Designing a nanobody against a charged helix of Cas2

How does a protein grip a helix crowded with acidic and basic side chains, which water already solvates well? That is the problem posed by this site on the CRISPR-associated endoribonuclease Cas2 from Spirosomataceae bacterium TFI 002. Every structure and outcome here is computed, and none is measured.

The target sequence: MLYLISYDIENDRLRTKVAKTLEKAQLQRIQYSVFLGEVSEKNLKDISIRIEKIRSEASDFNVICIPLHQPVIDTIFEIGDQPIDWAYFKGEKDFLII

The starting nanobody (VHH): QVQLQESGGGLVQAGGSLRLSCAASGSTDNIYLVDWDRQAPGKQRELVATIYRSGNTLYADSVKGRFTISRDNAKNTVYLQMNSLKPEDTAVYYCNAAEVDDDDDIHDYWGQGTQVTVSS

Backbone model:
């Protein structure tokens, strides 16, 4: 399942740990605090409990995980000069645009 | 180590209620979530409900509005309240606890399962 994972974390050290957790899980950073990638049900749970441990009792620490089904992907509205490479994330090619 | 013991299963008529218990013993300080899973005869095991250490909960679509997962930290026990039971809920129900240890490795602990049978 393709997931978009977004976070808003005030503490720099904790934010870095969350970002590294998502990178190790093979998600690609598409914005400062937004990651996108294919995640199995098991890997999503593993990511979730690692993030729960990183947060512990910290305040100003929020994470959302959004499953992206194909009908949702087809309706995503983008503005800007860094568009998402949907061909890569849908598995239609195996490289990202530089 | 963590040991899990399910209880509260049994035979109930459709529309009835049951409450399952998953009692944890041992070193529970590093448990970050508890799941209830179920497996019906000839089917794959499926997730029913999750409770995180934070108190966040997730439910399978098939049980939303009917089942409630909850926790009593004083008893180290997680509950599954099952209301408006249907014959399709007939399964062996398992609890699973996920630990993240000091080396950030993930370990799963499973209970033995408890049978729930819903008669029409």
């Amino acid at each position: 399942m393709l997931y978009l994972i977004s976070y808003d974390i005030e503490n720099d050290r904790l934010r870095t740990k969350v970002a590294k957790t998502l990178e190790k899980a093979q998600l690609q950073r598409i914005q400062y605090s937004v990651f996108l990638g294919e995640v199995s049900e098991k890997n999503l749970k593993d990511i979730s409990i690692r993030i729960e441990k990183i947060r512990s009792e910290a305040s100003d620490f929020n994470v959302i995980c959004i499953p992206l089904h194909q009908p949702v992907i087809d309706t995503i509205f983008e503005i800007g000069d860094q568009p998402i490479d949907w061909a890569y994330f849908k598995g239609e090619k195996d490289f990202l645009i530089i | 180590q963590v040991q899990l013991q399910e209880s509260g299963g049994g035979l109930v008529q459709a529309g009835g209620s049951l409450r399952l218990s998953c009692a944890a013993s041992g070193s529970t300080d590093n448990i970050y979530l508890v799941d209830w899973d179920r497996q019906a005869p000839g089917k794959q095991r499926e997730l029913v409900a999750t409770i995180y250490r934070s108190g966040n909960t997730l439910y399978a679509d098939s049980v939303k509005g009917r089942f409630t997962i909850s926790r009593d930290n004083a008893k180290n026990t997680v509950y599954l309240q099952m209301n408006s039971l249907k014959p399709e809920d007939t399964a062996v129900y398992y609890c699973n606890a996920a630990e993240v240890d000091d080396d950030d490795d993930i370990h799963d602990y499973w209970g033995q399962g408890t049978q729930v049978t819903v008669s029409s």

Numbering is sequential along each chain, without an antibody scheme. Residues belong to the binder unless marked as the target's. Each round makes replacements in the current lead, initially the starting design, whose position on the target cannot be reliably modelled.

1. Is replacing Tyr52 in CDR2, which has no known partner, with Leu expected to increase affinity? No, a decrease is expected, and the starting design stays. Neither version docks convincingly, so contacts cannot explain the loss.

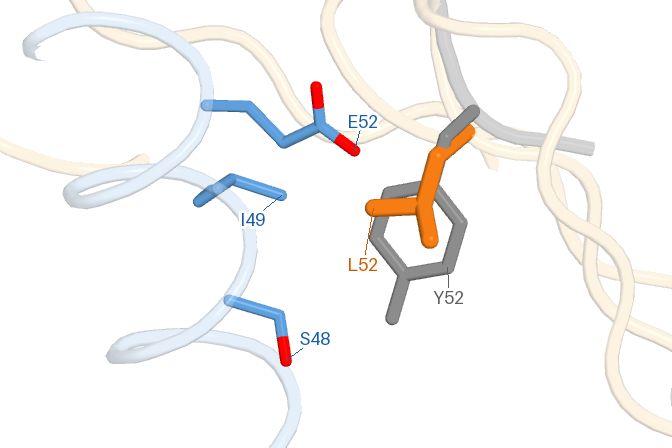
Tyr52 to Leu, with the old side chain gray, the new one orange, and target Ser48, Ile49 and Glu52 blue. Dashes in these pictures mark polar contacts in a single prediction; the text counts only contacts that most of the models share.

2. Are Tyr52 to Lys and Ser54 to Thr in CDR2, with Val100 to Ile in CDR3, favourable for binding? The old residues have no established contacts. The prediction is unfavourable, and the set is dropped. Placement remains too uncertain to suggest why.

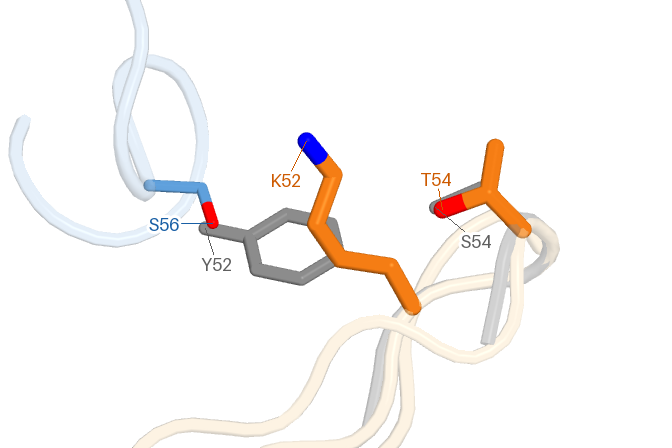
Tyr52 to Lys and Ser54 to Thr near target Ser56, with the old binder superimposed on the new pose.

3. If only improvements are worth keeping, does Tyr32 to Arg in CDR1 qualify? What the tyrosine touches is unknown. The replacement does not qualify, as predicted binding goes down. The added positive charge brings no dependable binding mode.

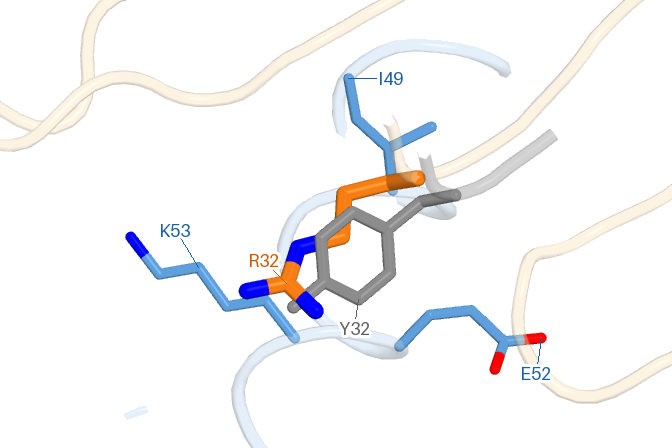
Tyr32 to Arg beside target Ile49, Glu52 and Lys53.

4. Does Asp35 to Gly in CDR1, with Asp102 to Pro, Asp104 to Glu and Ile106 to Leu in CDR3, make a stronger binder or a weaker one? No partners can be assigned to the old residues. A weaker binder is predicted and is set aside. It also lacks a credible placement, leaving the cause open.

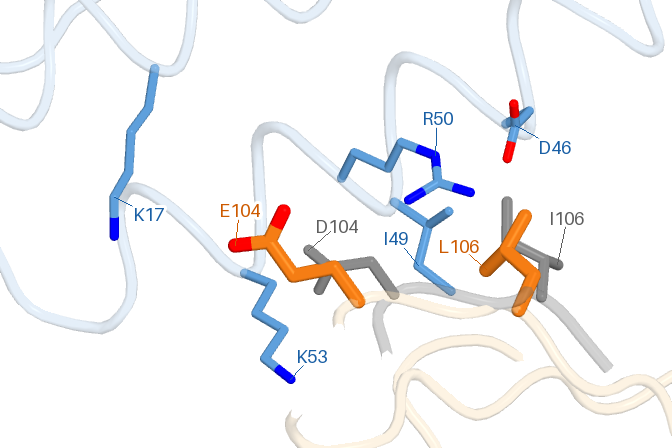
Ile106 to Leu and Asp104 to Glu, with target Lys17, Asp46, Ile49, Arg50 and Lys53.

5. Is Leu33 to Arg in CDR1 expected to raise affinity? The leucine has no established contacts. Yes, an increase is expected, and this becomes the current lead. The binder now adopts a defined position: Arg33 forms a salt bridge with target Asp46, hydrogen-bonds to the backbone of target Lys45, and lies against target Lys45 and Ile49. Its long stem and charged tip probably suit this mixed surface well enough to offset the nearby positive charges of target Lys42 and Lys45.

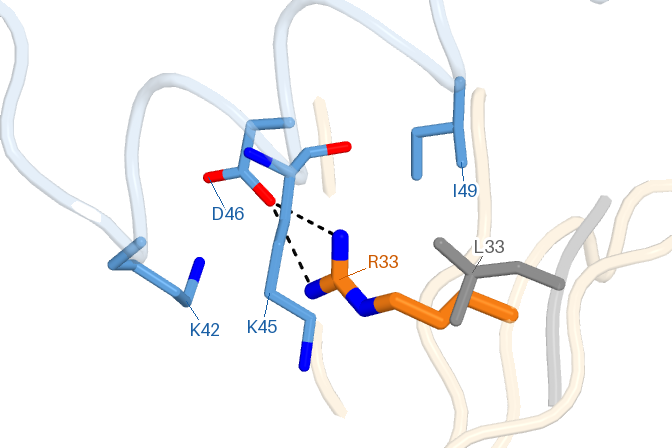
Leu33 to Arg among target Lys42, Lys45, Asp46 and Ile49.

6. Is it favourable to combine Tyr52 to Leu and Arg53 to Lys in CDR2 with Asp103 to Glu and Asp108 to Glu in CDR3? Tyr52 rests on target Ile49, Arg53 grazes target Glu52, Asp103 has no lasting partner, and Asp108 pairs with target Lys42. Yes, the prediction is favourable, and all four are carried forward. Leu52 meets target Glu52, to which the binder's Lys53 makes a backbone hydrogen bond. Glu108 forms salt bridges with target Lys42 and Lys45, though it sits near acidic target Asp46. Elsewhere, Arg33 trades its hydrogen bond to target Lys45 for one to target Ser48, Asn96 bonds to target Lys45, and Ala98 meets target Ile49 as Tyr32 leaves it. Glutamate's longer reach may help, but no replacement is isolated. Leu52 fares badly alone in round 1, so its effect may depend on context.

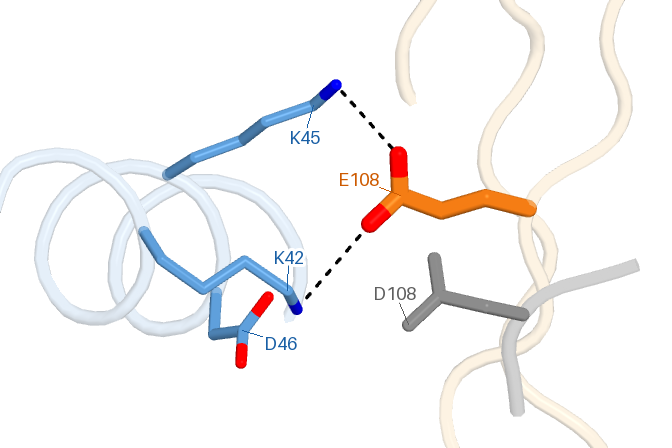
Asp108 to Glu with target Lys42, Lys45 and Asp46.

7. Do Tyr32 to Asp and Arg33 to Tyr in CDR1, with Asn56 to Val in CDR2, qualify as an improvement? Tyr32 lies against target Glu52 and Lys53, Arg33 contacts target Lys45, Ser48 and Ile49, and Asn56 has no regular partner. They do not: predicted binding falls, and the lead stands. Asp32 gains a salt bridge to target Lys53 and Val56 brushes target Glu52, but Tyr33 lacks the hydrogen bond to target Ser48. The binder shifts, gaining some contacts while losing those from its Lys53, Asn96 and Ala98. These losses plausibly outweigh the new charge pair.

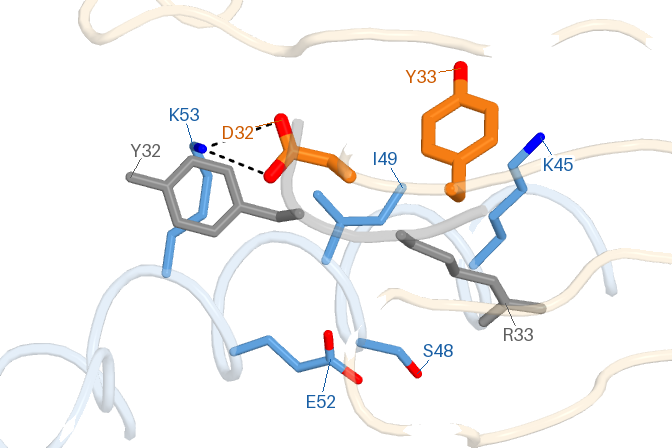
Arg33 to Tyr and Tyr32 to Asp, with target Lys45, Ser48, Ile49, Glu52 and Lys53.

8. Is the binder stronger or weaker with Leu52 to Arg in CDR2, plus Ile106 to Gln and Glu108 to Gln in CDR3? Leu52 touches target Glu52, Ile106 nestles among target Asp46, Ile49 and Arg50, and Glu108 pairs with target Lys42 and Lys45. It is predicted to be far weaker and is discarded. No reliable docking survives, perhaps because a hydrophobic contact and the salt bridges are given up together.

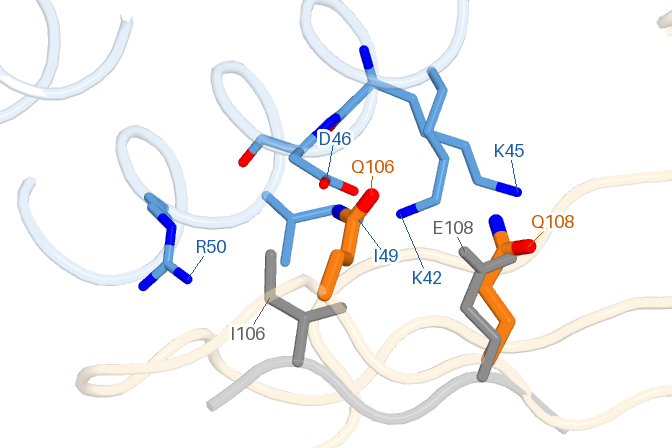
Ile106 to Gln and Glu108 to Gln, overlaid on the earlier pose with target Lys42, Lys45, Asp46, Ile49 and Arg50.

9. Is Val100 to Ile, at a CDR3 position touching target Lys53, expected to increase affinity? No, essentially no change is expected, and valine stays. The larger isoleucine also reaches target Ile49 and Arg50, but the broader contact brings no evident benefit.

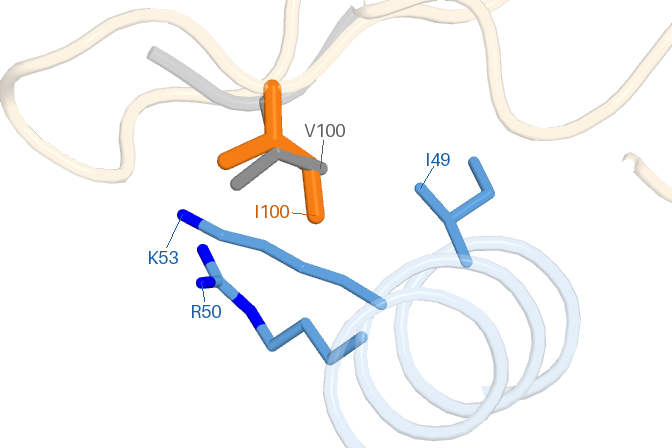
Val100 to Ile beside target Ile49, Arg50 and Lys53.

10. Would Leu52 to Arg in CDR2 be favourable alongside Asn96 to Phe, Val100 to Phe and Asp104 to Ser in CDR3? Leu52 meets target Glu52, Asn96 bonds to target Lys45, and Val100 touches target Lys53. Asp104 has a salt bridge to that same Lys53 and a backbone hydrogen bond to target Arg50. No, the prediction is strongly unfavourable, and the lead is unchanged. The variant cannot be placed with confidence; lost polar bonds and two bulky rings could both contribute.

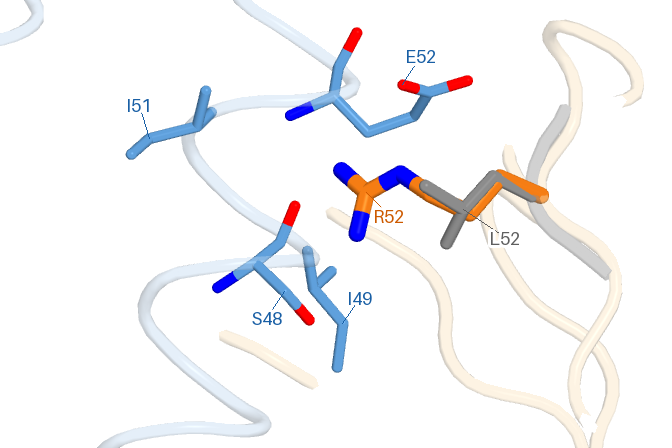
Leu52 to Arg, overlaid on the earlier pose with target Ser48, Ile49, Ile51 and Glu52.

11. Does Tyr32 to Lys in CDR1, with Asn96 to Pro and Asp101 to Pro in CDR3, earn a place? Tyr32 leans on target Glu52 and Lys53, Asn96 bonds to target Lys45, and Asp101 makes a backbone hydrogen bond to target Lys53. It does not; predicted binding drops steeply. The defined binding mode disappears, possibly because the prolines distort CDR3 or the new lysine repels target Lys53.

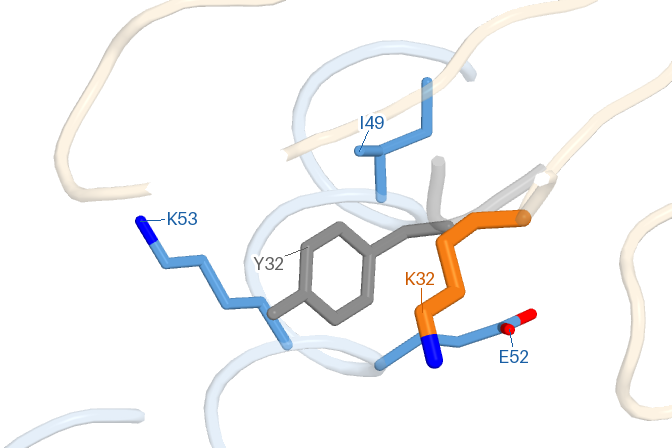
Tyr32 to Lys near target Ile49, Glu52 and Lys53.

12. Does Leu58 to Asn, at a CDR2 position with no persistent target contact, give a stronger binder or a weaker one? A stronger one is predicted, and it becomes the current lead. Asn58 has no persistent partner either, so its contacts do not explain the gain.

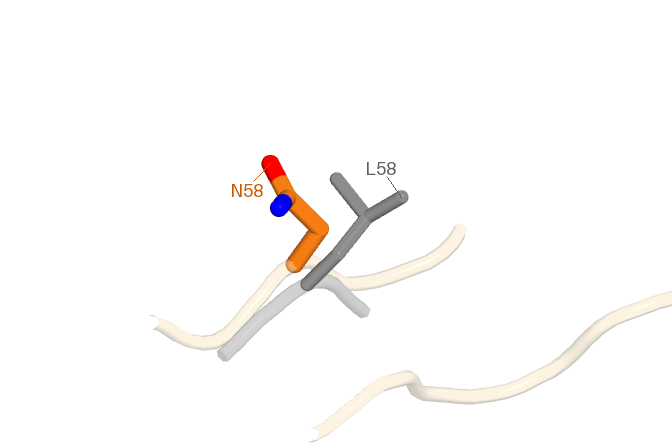
Leu58 to Asn, with no target residue near enough to draw.

13. Should affinity rise with Ile31 to Val in CDR1, Lys53 to Arg and Asn56 to Ser in CDR2, and Val100 to Ile in CDR3? Ile31 and Asn56 lack stable partners, the binder's Lys53 touches target Glu52 and makes a backbone hydrogen bond to it, and Val100 meets target Lys53. No, a large decrease is expected, and the set is rejected. These conservative replacements leave no trustworthy docking. Since Ile100 alone is neutral in round 9, suspicion falls on the others or on the combination.

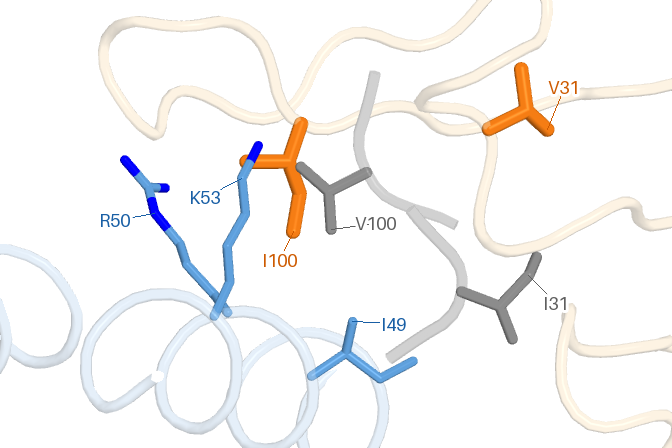
Val100 to Ile and Ile31 to Val, with target Ile49, Arg50 and Lys53.

14. Are Leu52 to Ile and Ser54 to Asp in CDR2, with Asp104 to Thr in CDR3, favourable? Leu52 touches target Glu52, Ser54 hydrogen-bonds to it, and Asp104 engages target Arg50 and Lys53. No, they are predicted to be highly unfavourable and are not kept. The binder loses its settled position. Asp54 may repel target Glu52, while Thr104 cannot supply a salt bridge.

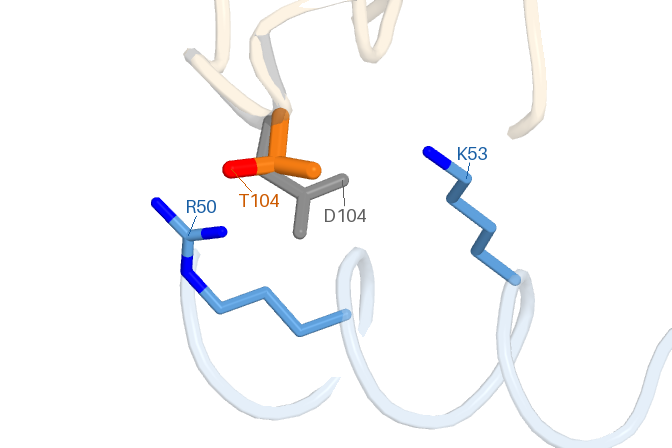
Asp104 to Thr, overlaid on the earlier pose with target Arg50 and Lys53.

15. Does Ile106 to Leu, where CDR3 sits against target Asp46, Ile49 and Arg50, qualify for keeping? It does not; computed binding goes down. Leucine touches the same residues, so the difference may lie in shape, with isoleucine's branch near the backbone fitting better.

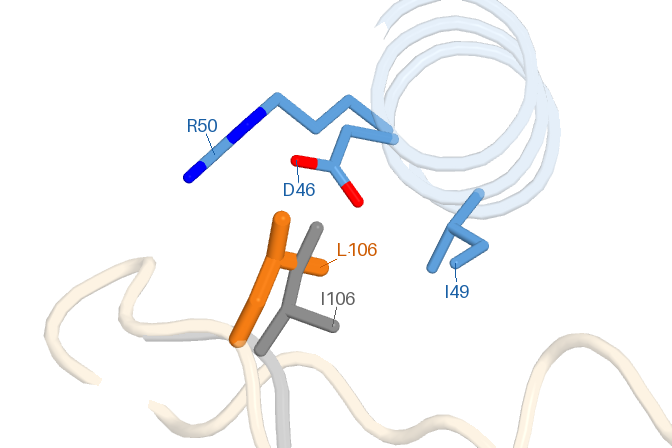
Ile106 to Leu against target Asp46, Ile49 and Arg50.

16. Is the binder stronger or weaker with Val34 to Thr in CDR1, plus Ala98 to Gly and Val100 to Ile in CDR3? Val34 has no sustained target contact, Ala98 rests on target Ile49, and Val100 on target Lys53. It is predicted to be stronger, and all three are kept. Thr34 still lacks a partner, Gly98 only skims target Ile49, and Ile100 spans target Ile49, Arg50 and Lys53. Glu108 also no longer sits close to target Asp46. Given round 9, the gain probably needs Thr34 or Gly98, perhaps to let CDR3 settle differently.

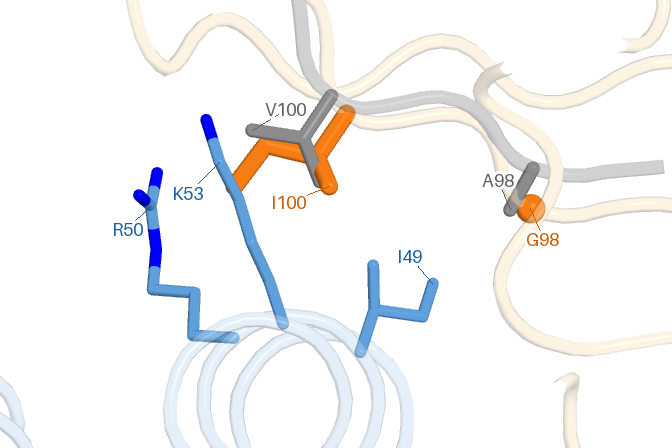
Val100 to Ile and Ala98 to Gly, with target Ile49, Arg50 and Lys53.

The best design overall comes from round 16: QVQLQESGGGLVQAGGSLRLSCAASGSTDNIYRTDWDRQAPGKQRELVATILKSGNTNYADSVKGRFTISRDNAKNTVYLQMNSLKPEDTAVYYCNAGEIDDEDDIHEYWGQGTQVTVSS

It carries Arg33, Thr34, Leu52, Lys53, Asn58, Gly98, Ile100, Glu103 and Glu108. Its predicted binding is far better than the starting design's, although the modelled interface is only moderately certain.

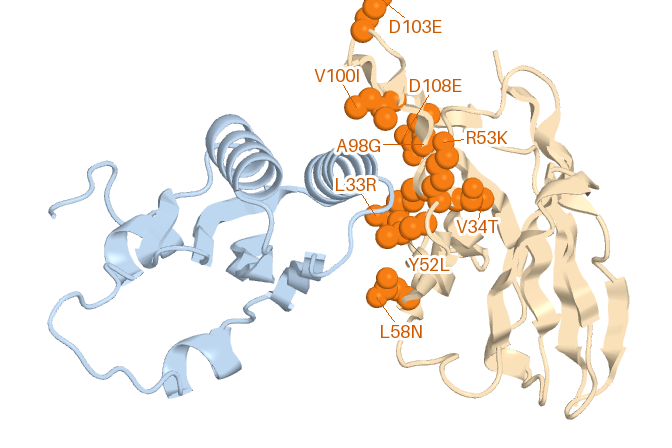
The whole final complex, with the target pale blue, the binder pale orange, and side chains that differ from the start as orange spheres.

What does this target want from a binder? The predictions favour hydrophobic contact around target Ile49, ringed by matched polar groups. Arginine at 33 has the clearest support, since it alone establishes a defined binding mode. Isoleucine is preferred to leucine at 106, while either valine or isoleucine serves at 100.

Around that centre, the models favour acidic side chains facing lysines: Asp35 and Glu108 pair with target Lys45, aided by a hydrogen bond from Asn96, and Asp104 pairs with target Lys53. Tyr32, Leu52 and the binder's Lys53 lie against target Glu52, while the small, neutral Ser54 and Asn56 provide hydrogen bonds around target Glu52 and Arg55.

The predictions discourage removing the acids at 104 or 108, placing arginine at 52 or an acid at 54, and putting proline or bulky rings at CDR3 contact positions, though these warnings all come from combined replacements.